# Side-chain swaps in a minibinder against a DUF3630 family protein

Target, a DUF3630 family protein: MHFGLERYQLAPCSVVLSLSEFDFDRFPQWGEVLLAQLPATLIEAQLDGDLHSWLIDFEDCRLLLKAEHYSEAVWLEPIDPVQSQAVMDYLAQLFERGFHLVV

Starting minibinder, 94 residues: SAKEILERAKELIEEYEELEALGEEADLEELEELKEDFKEVIFNIYTDPELAELFKKYKAKGIEAMARAKNKREYFLAMLRAIKARIEKIRKAQ

The target site combined strands and loops. The strands presented hydrophobic side chains (Val16, Leu51, Ala73, Trp75) among charged ones (Arg7, Asp48, Glu68, Glu72), while the loops supplied Pro12, Gly49, Asp50, His69, Tyr70 and Ser71.

All complexes were modeled, and the binding outcomes were predicted from them rather than measured. Each mutant carried swaps in the binder and was compared with its parent, the best design up to that point. Only mutants predicted to bind better were carried forward.

## Leu80Met

Leu80Met, in helix 5, was predicted to bind worse. Neither this mutant nor the starting design could be placed reliably on the target, so contacts offered no explanation.

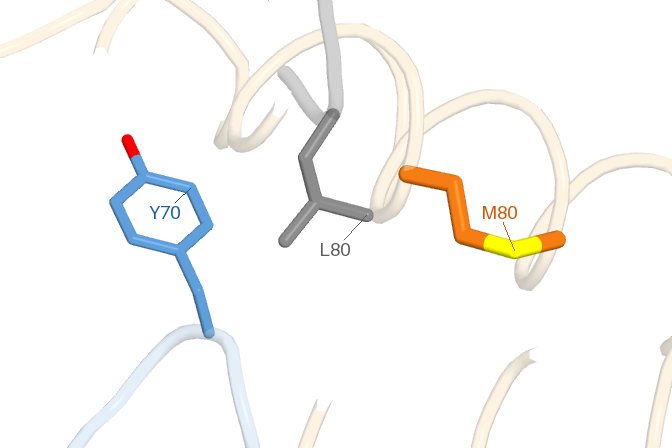
Leu80Met near target Tyr70, with the old side chain in gray, the new one in orange and the target in blue. Only one of the repeated predictions is pictured each time, with dashes for its possible hydrogen bonds; a bond that most other predictions lack is treated as absent in the text.

## Ile63Ser

The helix 4 mutant Ile63Ser was predicted to bind better and became the parent. The binder now adopted a defined pose, although Ser63 made no consistent contact with the target. Removing a bulky side chain may have let the surrounding surface settle against the site.

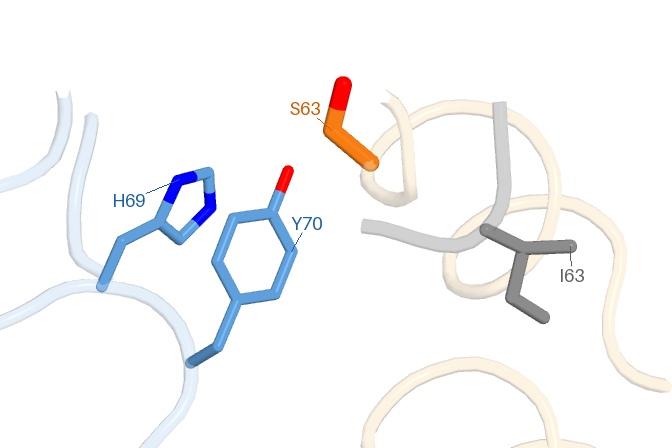
Ile63Ser near target His69 and Tyr70, with the old binder superposed on the new pose.

## Lys39Gln and Ala60Leu

With Lys39Gln and Ala60Leu, predicted binding was far worse, and the pose became uncertain. In the parent, Lys39 of helix 2 lay against target Ser71 and Glu72, whereas loop residue Ala60 had no regular partner. Either swap could have been responsible.

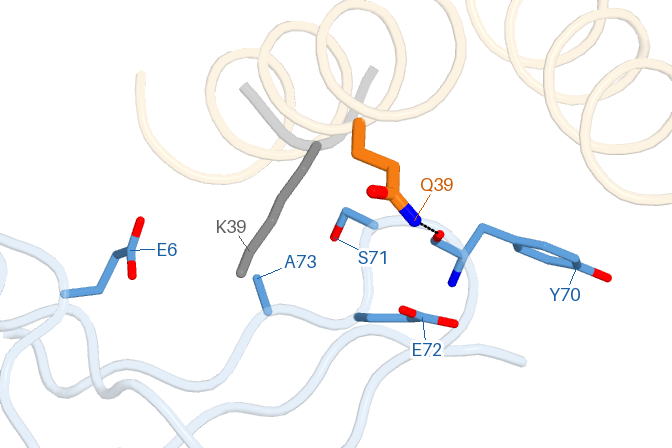
Lys39Gln with target Glu6, Tyr70, Ser71, Glu72 and Ala73.

## Thr47Ile, Tyr58Phe and Met79Tyr

The mutant combining Thr47Ile, Tyr58Phe and Met79Tyr was predicted to bind better, and all three swaps were kept. In helix 2, Ile47 packed against target Pro12, which threonine had only grazed. In helix 5, Tyr79 rested on target Tyr70 and hydrogen-bonded to its backbone, where methionine had made no lasting contact. Loop position 58 stayed out of the interface. Both the nonpolar packing and the hydrogen bond plausibly helped.

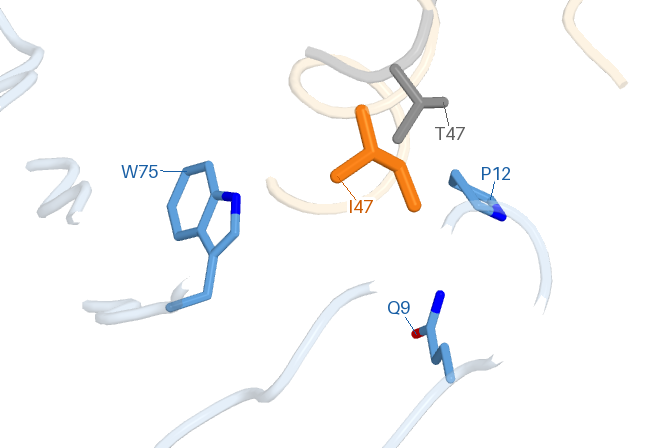
Thr47Ile with target Gln9, Pro12 and Trp75.

## Ile42Gln, Met66Trp and Ile83Val

Together, Ile42Gln, Met66Trp and Ile83Val gave far worse predicted binding and no reliable pose. The original residues converged on target Tyr70 from helices 2, 4 and 5, with Ile42 also touching target Ser71. Making one polar, one larger and one smaller probably disrupted a hydrophobic pocket for the ring.

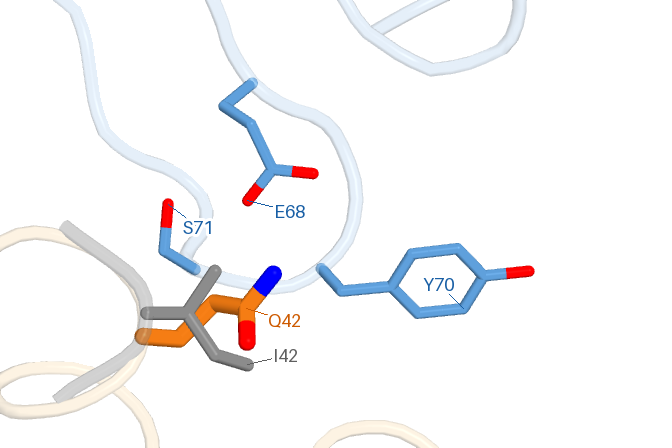
Ile42Gln with target Glu68, Tyr70 and Ser71.

## Leu77Phe and Arg91Lys

The helix 5 pair Leu77Phe and Arg91Lys was predicted to bind far worse. Neither position had engaged the target, but the pose shifted, bringing Phe77 and binder Leu80 onto target Tyr70. Binder Met66 left that ring, Tyr79 lost its hydrogen bond, and Lys35 lost a salt bridge to target Glu72. The new packing apparently did not repay these losses.

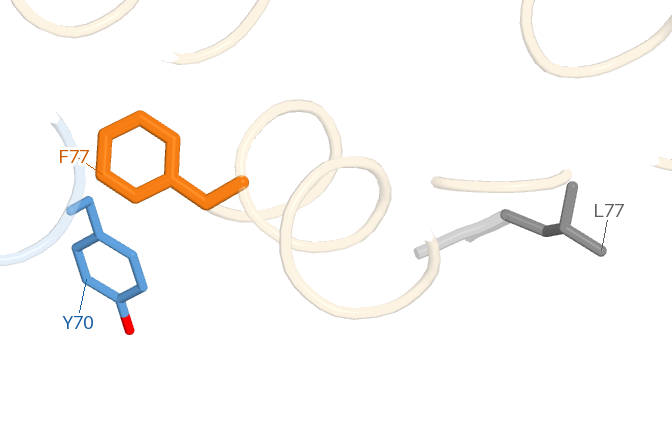
Leu77Phe with target Tyr70, the old binder superposed on the new pose.

## Glu18Arg and Leu80Phe

Glu18Arg with Leu80Phe was predicted to bind better, making this mutant the parent. Neither position, in helices 1 and 5 respectively, held a target contact before or after. Elsewhere, binder Lys59 gained a salt bridge to target Asp48, and binder Glu40 lost one to target Arg7. This exchange did not clearly explain the gain.

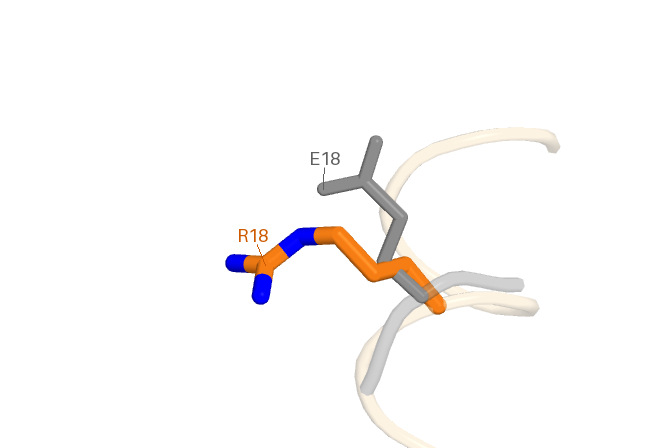
Glu18Arg, with no target residue near enough to draw.

## Ile47Thr and Tyr79Phe

Predicted binding was worse after Ile47Thr and Tyr79Phe. Thr47 still met target Pro12, and Phe79 still met target Tyr70, but without a hydroxyl it could not hydrogen-bond to the backbone. That loss, the smaller nonpolar surface at position 47, or both may have outweighed a new hydrogen bond from binder Ser63 to target Tyr70.

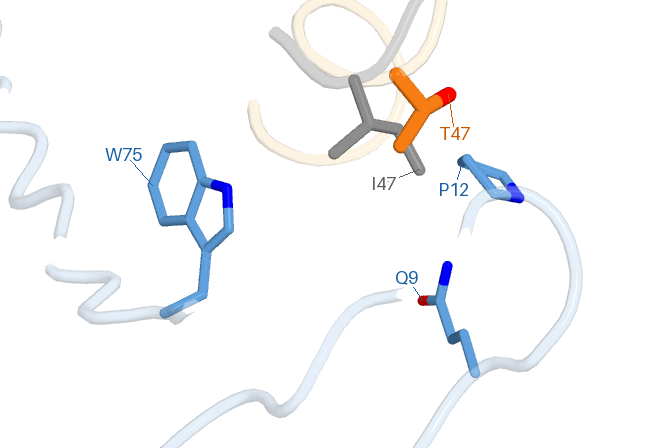
Ile47Thr with target Gln9, Pro12 and Trp75.

## Lys59Gly and Arg86Gly

Lys59Gly and Arg86Gly left predicted binding about the same, and the parent was retained. Loop residue 59 lost its salt bridge to target Asp48, as did helix 5 residue 86 to target Asp50. Meanwhile, binder Lys56 reached target Leu51, and binder Ala60 and Gly62 engaged target Tyr70. Either the bridges contributed little or the new contacts compensated.

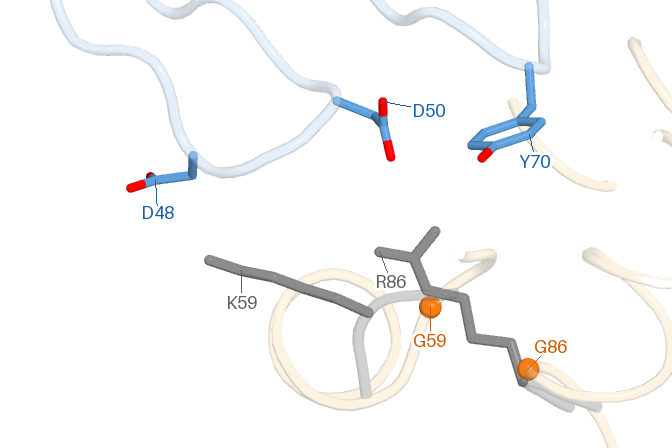
Arg86Gly and Lys59Gly with target Asp48, Asp50 and Tyr70.

## Ile42Lys and Phe43Arg

The helix 2 mutant with Ile42Lys and Phe43Arg was predicted to bind far worse and had no dependable pose. Ile42 had covered target Tyr70 and Ser71, while Phe43 had lain against target Arg7, Val16 and Trp75. Burying positive charges on this largely nonpolar surface, beside an arginine, was probably costly.

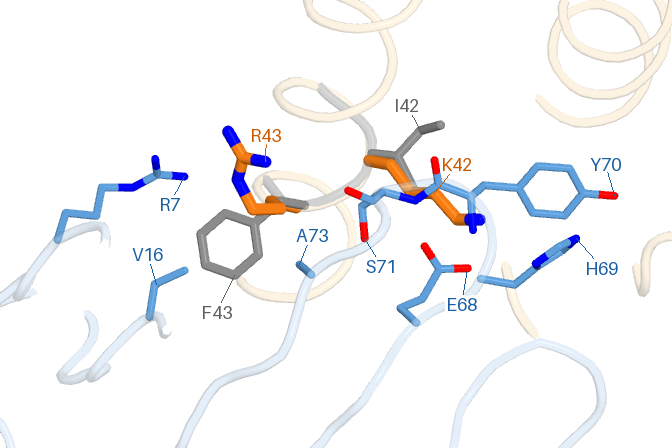
Phe43Arg and Ile42Lys, superposed on the parent's pose, with target Arg7, Val16, Glu68, His69, Tyr70, Ser71 and Ala73.

## Lys39Phe and Met66Thr

Lys39Phe plus Met66Thr made predicted binding far worse and left the placement unresolved. In the parent, Lys39 formed a salt bridge with target Glu72, and Met66 leaned on target Tyr70. Phenylalanine could not supply the charge, and threonine may have been too short to reach the ring.

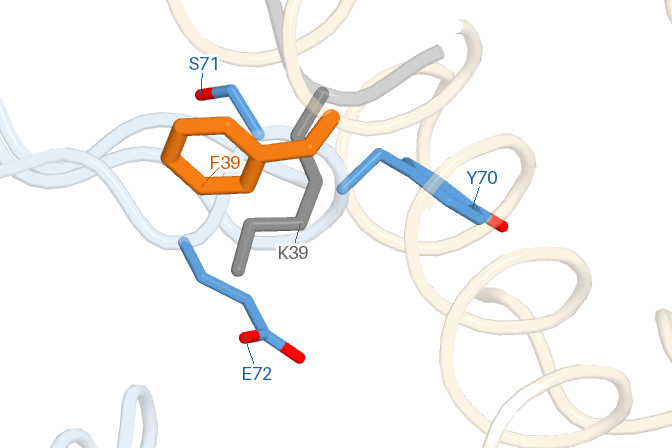
Lys39Phe, superposed on the parent's pose, with target Tyr70, Ser71 and Glu72.

## Ala9Gly and Ala85Pro

The mutant carrying Ala9Gly and Ala85Pro was predicted to bind better and replaced the parent. Both positions, in helices 1 and 5, remained outside the interface. However, binder Glu40 regained its salt bridge to target Arg7, and binder Ala82 came against target Tyr70. A small backbone adjustment may have been involved, but glycine and proline usually destabilize helices, so this result offered no general rule.

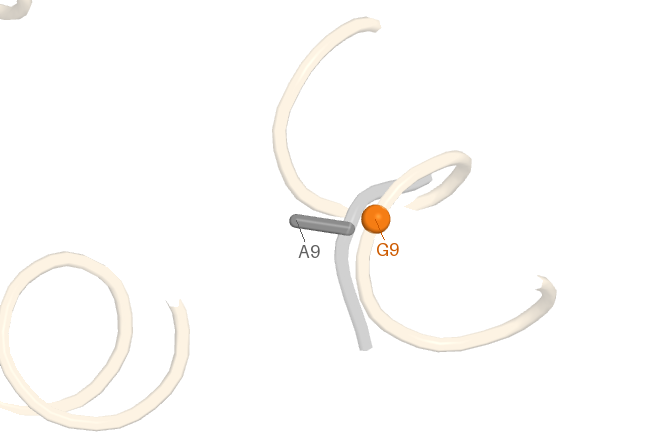
Ala9Gly, with no target residue close enough to show.

## Lys39Thr, Lys56Met and Gly62Trp

For Lys39Thr, Lys56Met and Gly62Trp, the prediction was far worse binding, without a settled pose. Threonine removed the charge that had paired with target Glu72. Lys56 in helix 3 had only brushed target Asp48 and Leu51, and loop residue Gly62 had lightly touched target Tyr70. The lost salt bridge was a plausible cause, as was crowding by tryptophan.

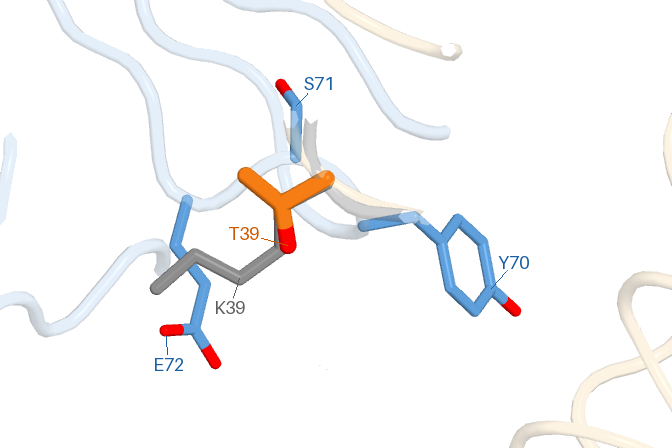
Lys39Thr, superposed on the parent's pose, with target Tyr70, Ser71 and Glu72.

## Ile42Gln and Ala60Lys

Ile42Gln with Ala60Lys was predicted to bind far worse. Gln42 kept isoleucine's contacts with target Tyr70 and Ser71, while position 60 traded a marginal contact with target Tyr70 for equally faint ones with Gly49 and Asp50. A polar amide may have suited the ring poorly, although the swaps were not tested separately.

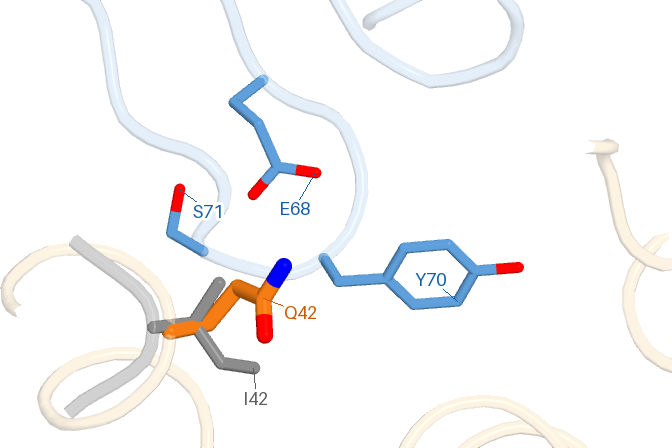
Ile42Gln beside target Glu68, Tyr70 and Ser71.

## Tyr46Asn and Arg86Met

Predicted binding was essentially unchanged by Tyr46Asn and Arg86Met, and neither was kept. Tyr46 in helix 2 had spanned target Leu51, Glu68 and Trp75, whereas Asn46 reached only Trp75. Met86 gave up the salt bridge to target Asp50. New contacts from binder Phe55 to target Glu68 and binder Ala60 to target Tyr70 may have offset these losses.

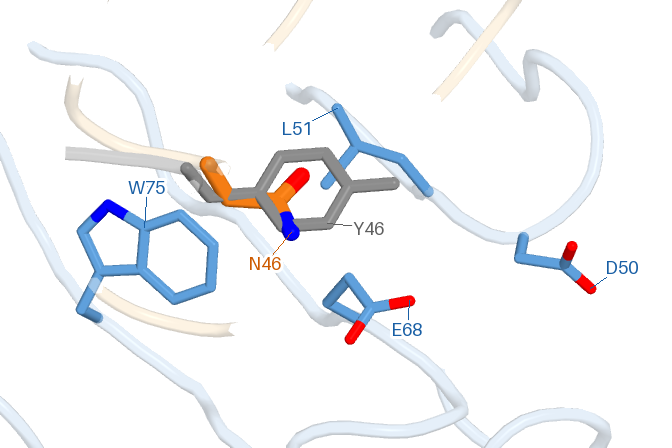
Tyr46Asn with target Asp50, Leu51, Glu68 and Trp75.

## Lys39Leu

The single swap Lys39Leu gave a mutant predicted to bind far worse. Leucine preserved the packing against target Ser71 and Glu72 but could not form the salt bridge. This pointed to lysine's charge as the important feature, consistent with the earlier mutants containing glutamine, phenylalanine or threonine here.

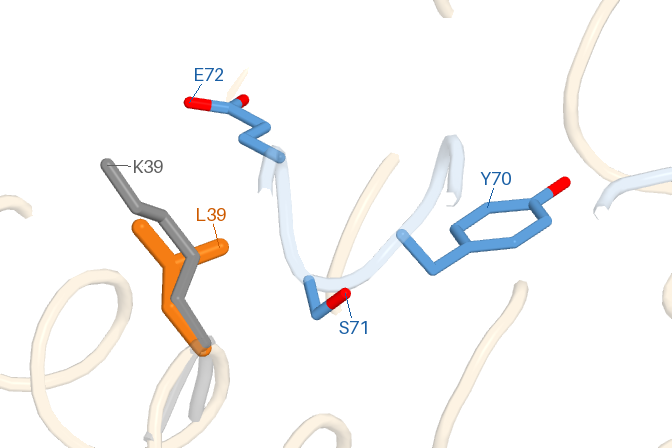
Lys39Leu with target Tyr70, Ser71 and Glu72.

## Leu77Phe and Arg86Gln

With Leu77Phe and Arg86Gln, the design was predicted to bind better, and both swaps were adopted. Neither new residue held a target contact, so the bridge from position 86 to target Asp50 disappeared. Binder Lys56 now packed against target Asp48 and Leu51, while binder Lys59 lost its bridge to Asp48 and met target Gly49. The benefit appeared indirect. Leu77Phe had earlier accompanied a large predicted loss, suggesting that the parent or the partner swap mattered.

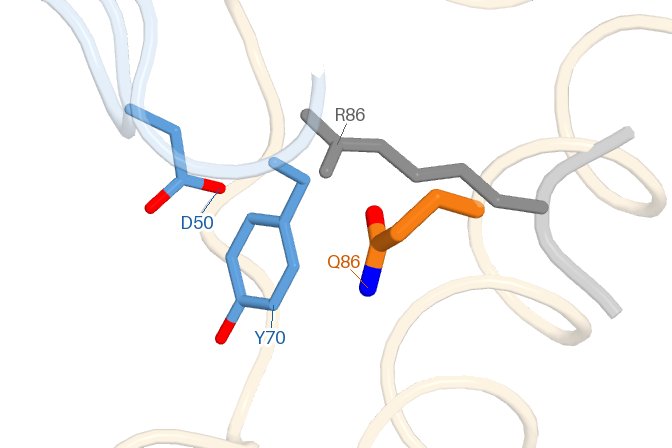
Arg86Gln with target Asp50 and Tyr70.

## Glu40Gln, Tyr46Phe and Ile47Leu

The helix 2 swaps Glu40Gln, Tyr46Phe and Ile47Leu led to worse predicted binding. Gln40 only grazed target Arg7, where glutamate had formed a salt bridge. Phe46 retained tyrosine's contacts, while Leu47 kept target Pro12 but lost Trp75. Binder Lys56 and Lys59 also lost their packing. These losses probably outweighed new contacts made by binder Phe43 and Phe55.

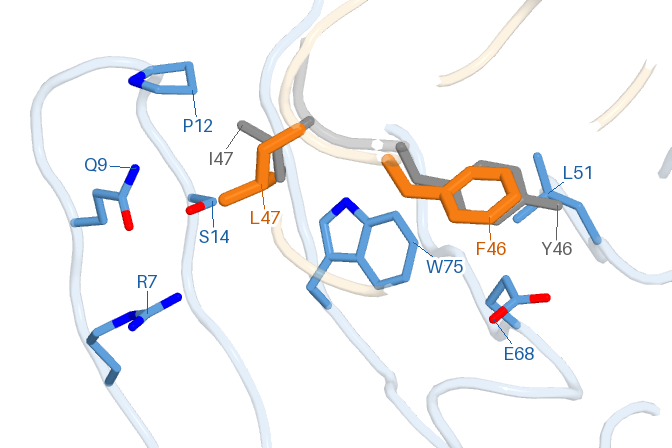
Tyr46Phe and Ile47Leu with target Arg7, Gln9, Pro12, Ser14, Leu51, Glu68 and Trp75.

## Glu40Gln, Gly62Lys and Ala82Gly

The mutant with Glu40Gln, Gly62Lys and Ala82Gly was predicted to bind worse. Position 62 exchanged a backbone hydrogen bond to target Tyr70 for contacts with target Phe24 and His69 and a salt bridge to Asp25. Gly82 made a backbone hydrogen bond to target Tyr70 in place of alanine's packing. The bridge to target Arg7 and the packing by binder Lys56 and Lys59 were again lost, possibly costing more than the new contacts returned.

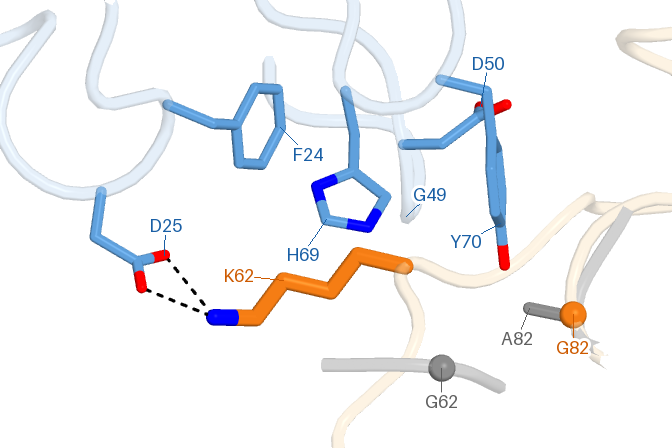
Gly62Lys and Ala82Gly with target Phe24, Asp25, Gly49, Asp50, His69 and Tyr70, the old binder superposed on the new pose.

## Final design

The best design was the mutant that added Leu77Phe and Arg86Gln. It also carried Ala9Gly, Glu18Arg, Thr47Ile, Tyr58Phe, Ile63Ser, Met79Tyr, Leu80Phe and Ala85Pro. It was predicted to bind far better than the starting design, with a confidently modeled interface.

Final sequence: SAKEILERGKELIEEYERLEALGEEADLEELEELKEDFKEVIFNIYIDPELAELFKKFKAKGSEAMARAKNKREYFFAYFRAIKPQIEKIRKAQ

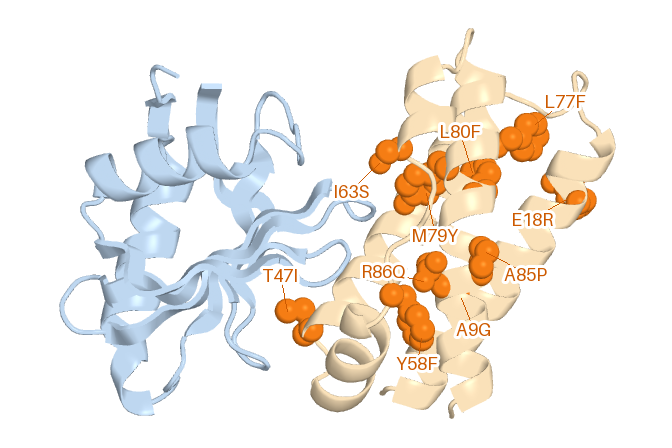
The final complex, with the target in pale blue, the binder in pale orange and side chains that differ from the start as orange spheres.

## What the predictions favored

The predictions favored a mostly hydrophobic enclosure for target Tyr70, formed by binder Ile42, Ala60, Met66, Tyr79, Ala82 and Ile83, with hydrogen bonds from Tyr79 and the Gly62 backbone. Nearby, serine was preferred to isoleucine at binder position 63.

Along binder helix 2, they favored nonpolar packing flanked by complementary charges. Phe43 and Ile47 covered the patch around target Pro12, Val16 and Trp75. Binder Lys35 and Lys39 paired with target Glu72, and binder Glu40 with target Arg7. The case for a positive charge at position 39 was strongest because a single swap isolated it; support for the other side chains came from combined swaps or contacts alone. Binder Tyr46, Lys59 and Arg86 appeared more replaceable.

The changes to avoid were removing the charge at binder position 39 and, less certainly, neutralizing position 40, placing polar or charged side chains at 42 and 43, or reshaping the pocket around target Tyr70.